Student: The target is a PRC-barrel domain protein from Clostridium.

Target sequence: MQYSMYSINNIRMMEVIDINSGSKMGYIKDMKVDCEKYKIISVIIPIHKASWLSKVEAIEIPWENVKKIGVDVILVDAGNMDNKLPDA

Starting minibinder: SEAIMELAILMDYIVDVASRNSDLREVARKLAEILEEALEEAEREEDEKEIEKIFRKAAKKMFKMYRKAVKKAKKANQ

Structure prediction before any mutation:
């Protein structure tokens, strides 16, 4: 019962908030996972379109920086906004 | 605990990924069954260490099954 709230569909519907600035970061689109150790490496959050010709950027938040998964929100420690984009 | 939550998310993630791939629908169904059995077994436990063991065992089985299915699907498409 209590563990079913941790479904990926529920996680995707929770807004991500940076605990340092209080800024809304958006929603988790994808994850990187370690298939050998059965761990989540990071979560991927798209951010708004950056500029005239650039593509949509994404922030990768290491799983250890996800501090709390609540009912409606996920609290992360983003450190700063200069997280590098995944290779793609 | 943090480990139990992480494993629960991981197991559901694998079911979700498999279910979105039409070539893996039957595997996704089997993965969902493994997850449901693990959730039911964990509900009968009070010790968090035992719950974590249940989830790790299920996750290992699910990841092996998923990887085997992906390899098989790739060979069929060659």
């Amino acid at each position: 019962m209590q563990y079913s709230m941790y479904s990926i569909n529920n996680i995707r519907m929770m807004e991500v908030i940076d605990i340092n600035s209080g800024s809304k970061m958006g929603y988790i689109k994808d994850m990187k996972v370690d298939c050998e150790k059965y761990k989540i490496i990071s979560v991927i959050i798209p951010i708004h379109k950056a500029s005239w010709l650039s593509k949509v950027e994404a922030i990768e938040i290491p799983w250890e920086n996800v501090k709390k998964i609540g009912v409606d929100v996920i609290l992360v420690d983003a450190g700063n906004m200069d997280n590098k984009l995944p290779d793609a | 605990s943090e480990a139990i939550m992480e494993l629960a998310i991981l197991m559901d993630y694998i079911v979700d990924v498999a279910s979105r791939n039409s070539d893996l629908r039957e595997v996704a169904r089997k993965l969902a069954e493994i997850l449901e059995e693990a959730l039911e077994e964990a509900e009968r436990e009070e010790d968090e260490k035992e719950i974590e063991k249940i989830f790790r065992k299920a996750a290992k089985k699910m990841f092996k099954m998923y990887r085997k299915a992906v390899k098989k699907a790739k060979k069929a498409n060659q």

Tutor: Every structure and effect here comes from comparing computed predictions, and none is measured.

Student: Is it correct to say that p.Glu6Trp outperforms the starting design?

Tutor: No, it is predicted to do far worse. Binder Glu6, in helix 1, lies against target Lys39, Ile40 and Trp63 and hydrogen-bonds to the Ile40 backbone. Tryptophan yields no reliable placement, perhaps because its bulky ring cannot reproduce that bond.

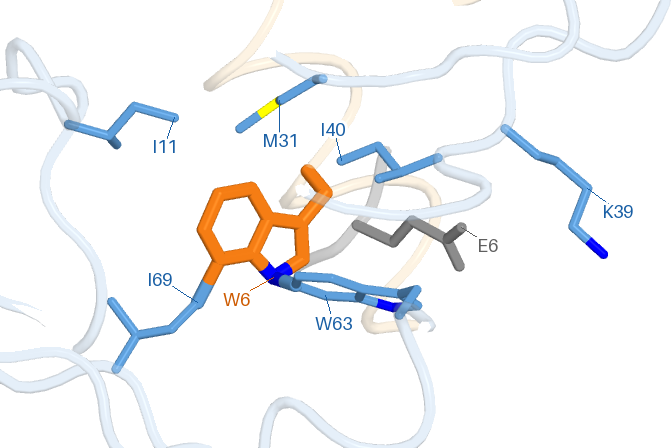
The site of p.Glu6Trp near target Lys39, Ile40 and Trp63, with the old side chain gray, the new orange and target residues blue. Here and below, any dashes link polar atoms that lie close in one sampled model; the description keeps to bonds found in a majority of the models.

Student: How does p.Glu43Asp affect recognition of the target?

Tutor: Predicted recognition is essentially unchanged. This helix 2 glutamate grazes target Met1, and the shorter aspartate, equally negative, grazes Met1 and Gln2. The starting sequence remains the working design.

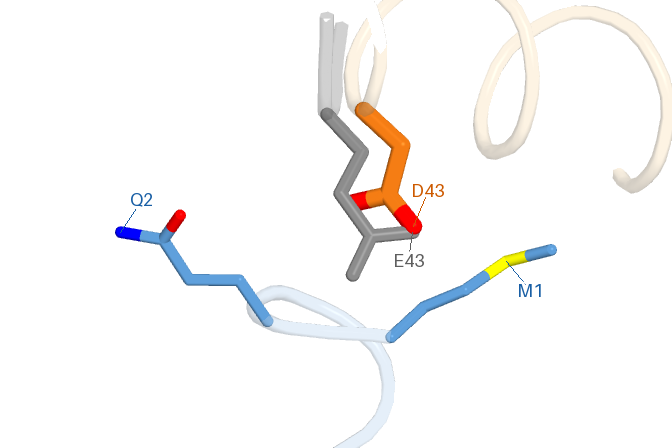
The site of p.Glu43Asp beside target Met1 and Gln2.

Student: Rate p.Glu6Asp, p.Leu7Glu, p.Ala8Tyr and p.Tyr13Arg together: helps, hurts or neutral?

Tutor: They hurt the prediction badly, leaving the binding mode uncertain. In helix 1, Leu7 and Ala8 only brushed the target, but Tyr13 lay against target Ile8, Met31 and Val33 and hydrogen-bonded to Asp30. Losing that ring or shortening binder Glu6 could be responsible, though neither is isolated.

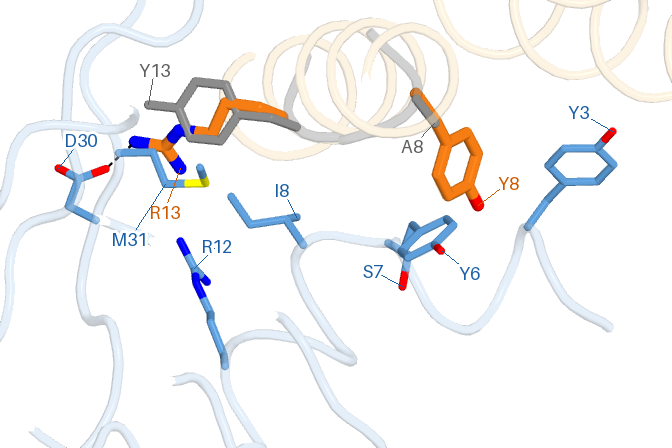
The sites of p.Tyr13Arg and p.Ala8Tyr, with target Tyr3, Tyr6, Ile8, Asp30 and Met31.

Student: Does p.Met5Ile outperform the working design?

Tutor: Yes, it is predicted to bind better and is carried forward. In helix 1, methionine touched target Tyr6 and Ile69, whereas isoleucine keeps only Tyr6. Elsewhere, binder Arg67 gains a hydrogen bond to the target's Cys35 backbone. The stiffer, branched side chain may seat the binder differently.

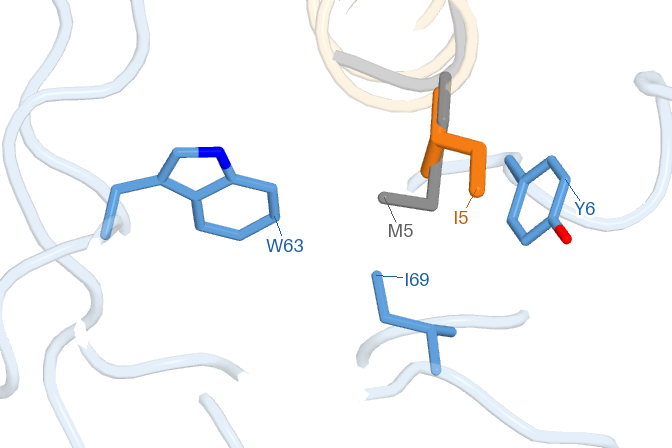
The site of p.Met5Ile near target Tyr6, Trp63 and Ile69.

Student: What do p.Glu6Ala, p.Asp16Lys, p.Leu39Met and p.Lys60Leu do to recognition?

Tutor: Modelled recognition suffers severely, with no trustworthy complex. Alanine cannot make Glu6's hydrogen bond, and lysine replaces Asp16's salt bridge to target Arg12 with a like charge. Both are plausible causes, although binder Leu39 and Lys60 also had partners, target Tyr3 and Tyr38 respectively.

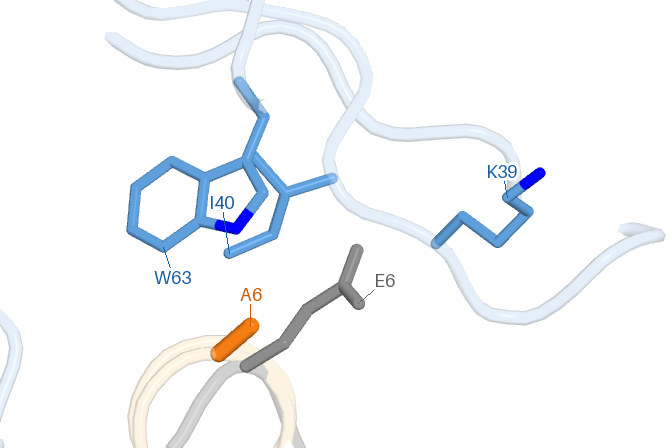
The site of p.Glu6Ala near target Lys39, Ile40 and Trp63.

Student: How would you rate p.Leu10Phe?

Tutor: It hurts predicted binding greatly. Leu10, in helix 1, nestles against target Val33, Tyr38, Lys39 and Ile40. With phenylalanine the binder has no dependable placement, so the larger ring may be hard to accommodate in this particular sequence.

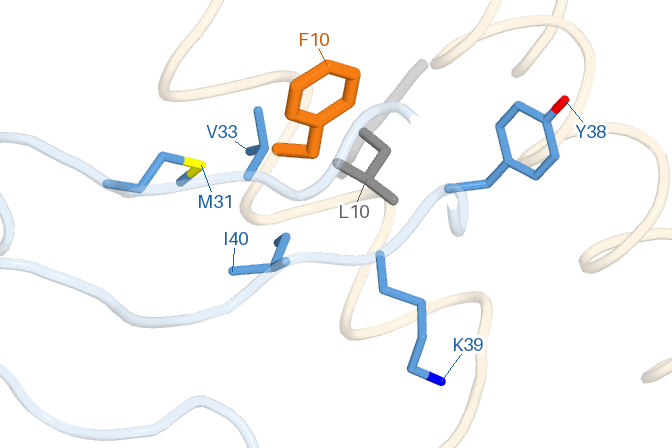
The site of p.Leu10Phe among target Val33, Tyr38, Lys39 and Ile40.

Student: Is p.Asp12Ser an improvement on the working design?

Tutor: Yes, it is predicted to be better, and this step is kept. Like aspartate, serine in this helix 1 position touches target Ser7 and hydrogen-bonds to the Ile8 backbone. Binder Ile9 also gains a backbone-to-backbone hydrogen bond with target Tyr6, suggesting that a small, uncharged residue lets the chains settle closer.

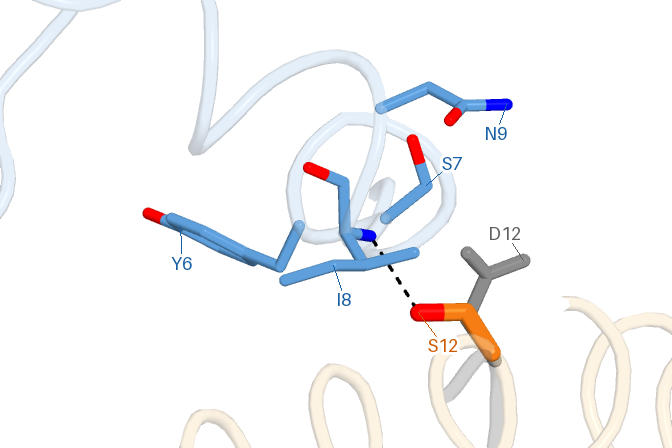
The site of p.Asp12Ser beside target Tyr6, Ser7 and Ile8.

Student: Could you help me understand the effect of p.Phe55Gln?

Tutor: Predicted recognition suffers greatly. Phe55, in helix 3, rests against target Tyr3, while glutamine makes no lasting contact with the target. A polar amide is probably a poor substitute for an aromatic surface beside that tyrosine.

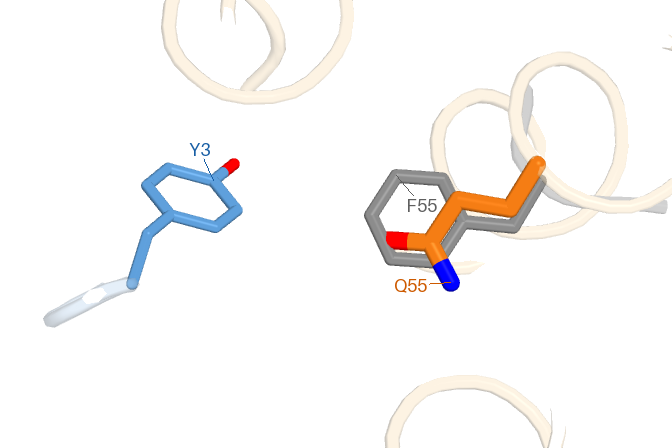
The site of p.Phe55Gln beside target Tyr3.

Student: Does p.Glu43Asp help or hurt the current working design?

Tutor: It is neutral in the prediction and is not kept. Glutamate now skims target Gln2, while aspartate settles against Met1. Trading contacts at the target's N-terminus apparently matters little by itself.

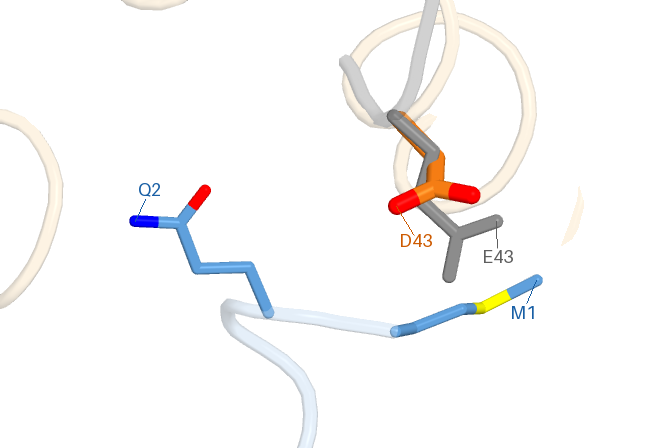
The site of p.Glu43Asp near target Met1 and Gln2.

Student: Do p.Leu10Phe, p.Met11Ser, p.Glu43Asp and p.Ala73Val together outperform the working design?

Tutor: Yes, predicted binding improves, and all are carried forward. Binder Phe10 keeps target Val33 and Tyr38, trading Lys39 and Ile40 for Cys35. Binder Asp43 meets target Met1 and hydrogen-bonds to the Gln2 backbone, while Ser11 and Val73 make no sustained target contact.

Binder Glu6 gains a salt bridge to target Lys39, and Tyr13 regains its bond to target Asp30 but leaves Ile8. Binder Ile9 loses its backbone bond. No single mutation earns the credit, but phenylalanine's earlier setback suggests its fit depends on the surrounding sequence, which now includes Ser11 and Ser12.

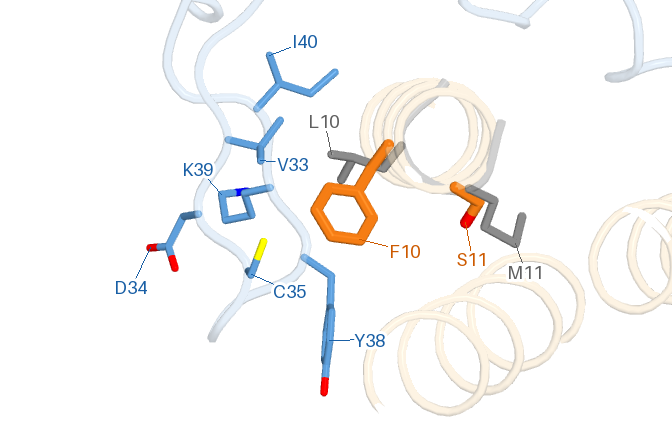
The sites of p.Leu10Phe and p.Met11Ser, with target Val33, Cys35 and Tyr38.

Student: What is the effect of p.Ala8Val on recognition?

Tutor: It looks essentially the same in the prediction, so alanine stays. In helix 1, alanine skims target Tyr3 and Tyr6. Valine sits more firmly against Tyr6, and binder Ser12 gains contact with target Ile8, without evident benefit.

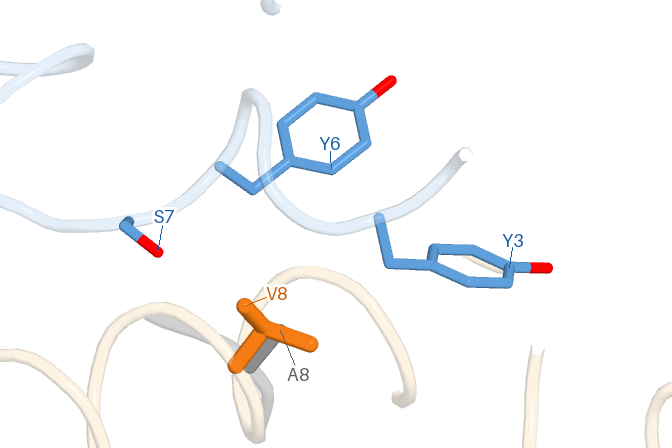
The site of p.Ala8Val near target Tyr3, Tyr6 and Ser7.

Student: Rate p.Ala8Pro, p.Ser12Val, p.Arg20Leu and p.Lys60Leu as a set.

Tutor: They hurt predicted binding severely, and no convincing complex forms. Proline may distort helix 1, and valine removes the hydroxyl beside target Ser7 and Ile8. Binder Lys60's contact with target Tyr38 is also at stake. Any benefit from relieving the repulsion between binder Arg20 and target Arg12 is hidden.

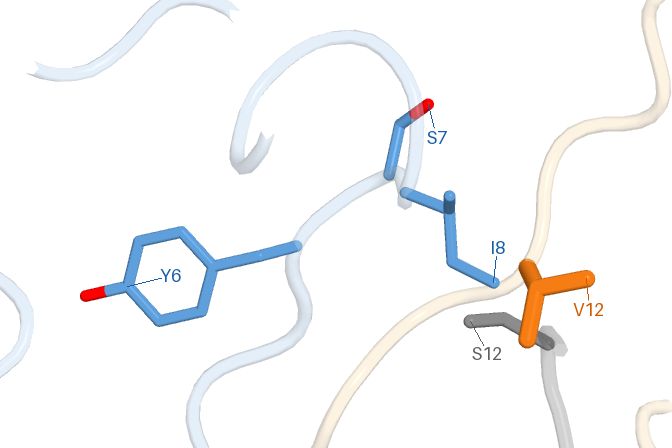
The site of p.Ser12Val beside target Tyr6, Ser7 and Ile8.

Student: Is it correct to say that p.Lys53Arg beats the working design?

Tutor: No, predicted performance is on par, so lysine stays. Neither side chain at this helix 3 position steadily engages the target, and the positive charge is preserved.

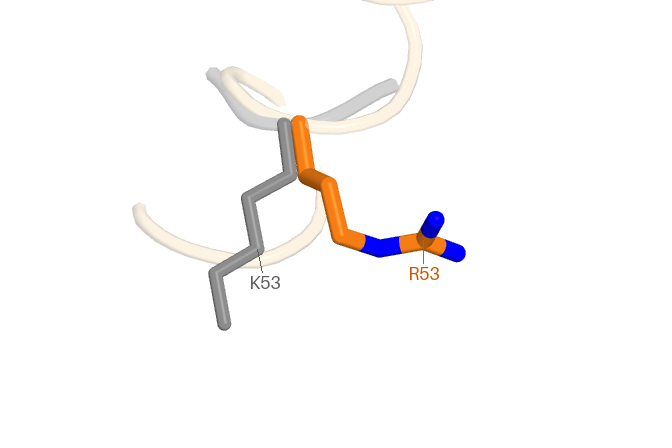
The site of p.Lys53Arg, with no target residue close enough to draw.

Student: How do p.Glu6Lys, p.Leu39Phe, p.Lys60Arg and p.Phe63Trp affect recognition?

Tutor: Predicted recognition deteriorates sharply, with the binder's position unresolved. Lysine puts a positive charge where Glu6 paired with target Lys39, a likely problem. The other mutations add bulk where the binder meets target Tyr3, Ser4, Cys35 and Tyr38, so crowding could contribute.

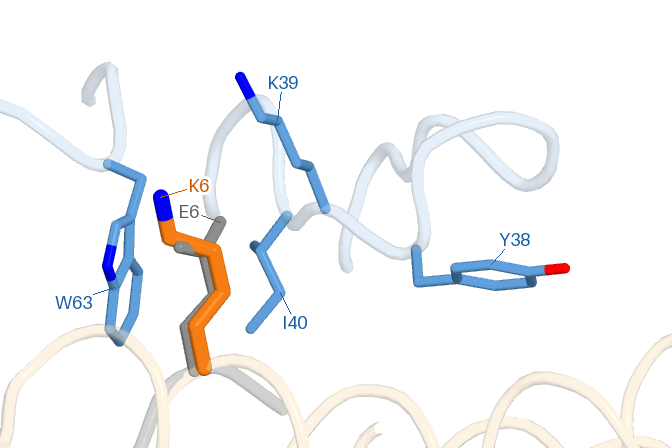
The site of p.Glu6Lys near target Tyr38, Lys39, Ile40 and Trp63.

Student: Helps, hurts or neutral: p.Glu6Gly, p.Ala8Val, p.Phe10Ala and p.Asp43Glu?

Tutor: The set hurts predicted binding. Glycine loses Glu6's salt bridge and hydrogen bond, Ala10 only grazes target Val33, Tyr38 and Ile40, and binder Glu43 and Glu40 no longer hold target Met1. Val8 meets target Tyr6, and other contacts form with target Ile8 and Val33, but these apparently cannot compensate. Shrinking positions 6 and 10 is the likeliest cause.

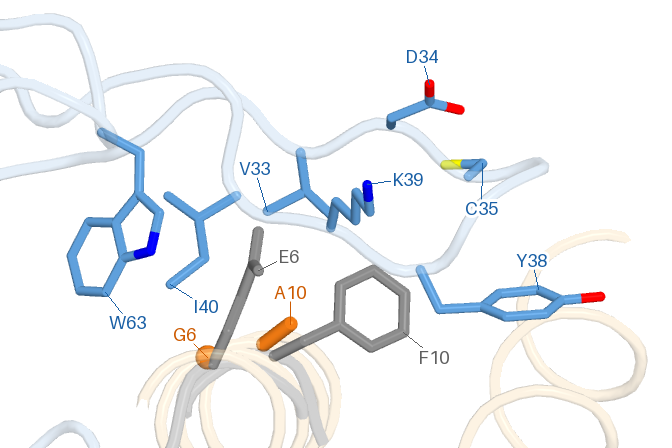
The sites of p.Phe10Ala and p.Glu6Gly, with target Val33, Tyr38, Lys39, Ile40 and Trp63.

Student: Does p.Ala3Glu outperform the working design?

Tutor: No, they are predicted to be level, and alanine stays. Neither residue, early in helix 1, has a persistent target partner. Binder Asp43 loses its contact with target Met1, at no apparent cost.

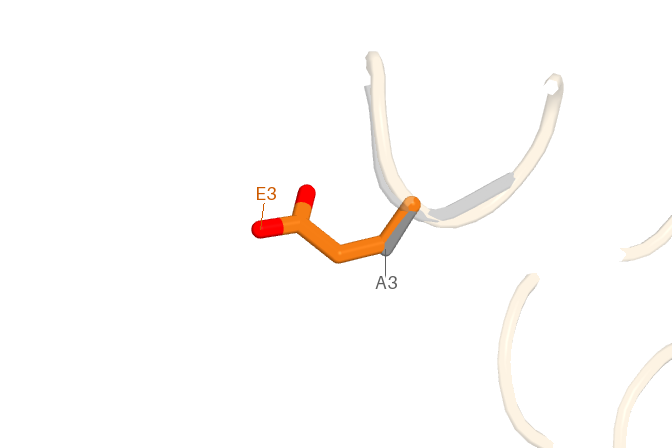
The site of p.Ala3Glu, with no target residue close enough to draw.

Student: I wonder what p.Glu40Arg does to recognition.

Tutor: Modelled recognition is about the same, so glutamate stays. Both side chains lie against target Met1 from helix 2, suggesting that this contact is indifferent to charge.

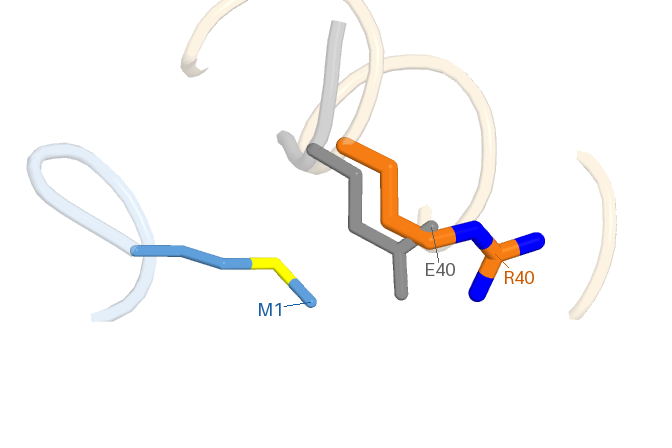
The site of p.Glu40Arg beside target Met1.

Student: How do you rate p.Ile5Phe, p.Glu6His, p.Ser12Met and p.Ile51Glu together?

Tutor: They hurt the prediction greatly, leaving no credible binding mode. Histidine removes the negative charge facing target Lys39, phenylalanine and methionine add bulk beside target Tyr6 and Ser7, and glutamate puts a charge where helix 3's Ile51 met target Tyr3. Any of these could contribute.

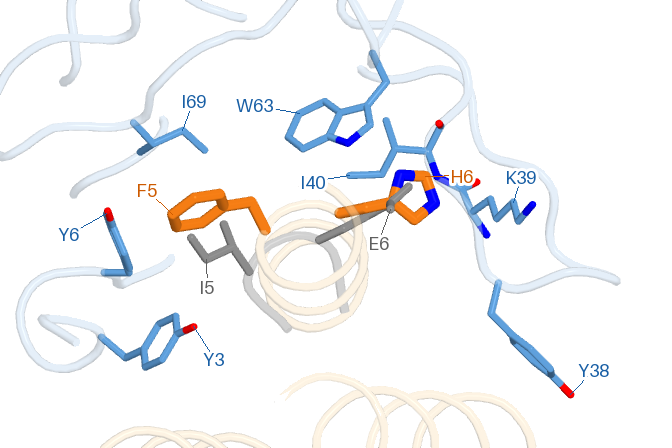
The sites of p.Glu6His and p.Ile5Phe, with target Tyr6, Lys39, Ile40 and Trp63.

Student: Which design comes out best overall?

Tutor: The one carrying p.Met5Ile, p.Leu10Phe, p.Met11Ser, p.Asp12Ser, p.Glu43Asp and p.Ala73Val. It is predicted to bind far better than the start, with a confidently modelled interface.

Final sequence: SEAIIELAIFSSYIVDVASRNSDLREVARKLAEILEEALEEADREEDEKEIEKIFRKAAKKMFKMYRKAVKKVKKANQ

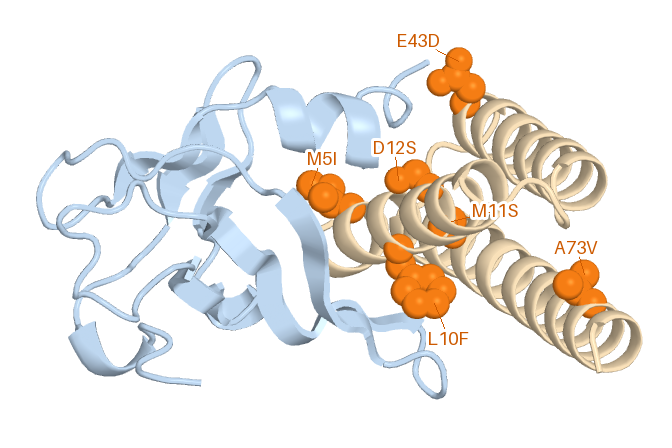
The final complex, with the target pale blue, the binder pale orange and side chains differing from the start as orange spheres.

Student: What does this target want from a binder?

Tutor: The predictions favor a helix 1 that combines nonpolar contact with well-placed polar groups. Binder Glu6 pairs with target Lys39 and the Ile40 backbone. Every design replacing it fared worse, though only tryptophan was tried alone. Binder Ile5 suits target Tyr6, and Ile9 meets target Tyr6, Ile11, Met31, Ile40 and Trp63. Position 10 favors a sizeable hydrophobic residue against target Val33 and Tyr38, with phenylalanine's fit depending on context.

Small, polar Ser12 suits target Ser7 and the Ile8 backbone. Binder Tyr13 and Asp16 bond to target Asp30 and Arg12 respectively, though neither was changed alone. From helix 3, the predictions favor keeping aromatic Phe55 against target Tyr3, while binder Lys60 and Phe63 cover target Tyr38.

Binder positions 3, 40, 43 and 53 tolerated the swaps tried. The predictions argue against replacing Glu6 or making position 55 polar and, less directly, against proline in helix 1, bulk at position 12 or a positive charge facing target Arg12.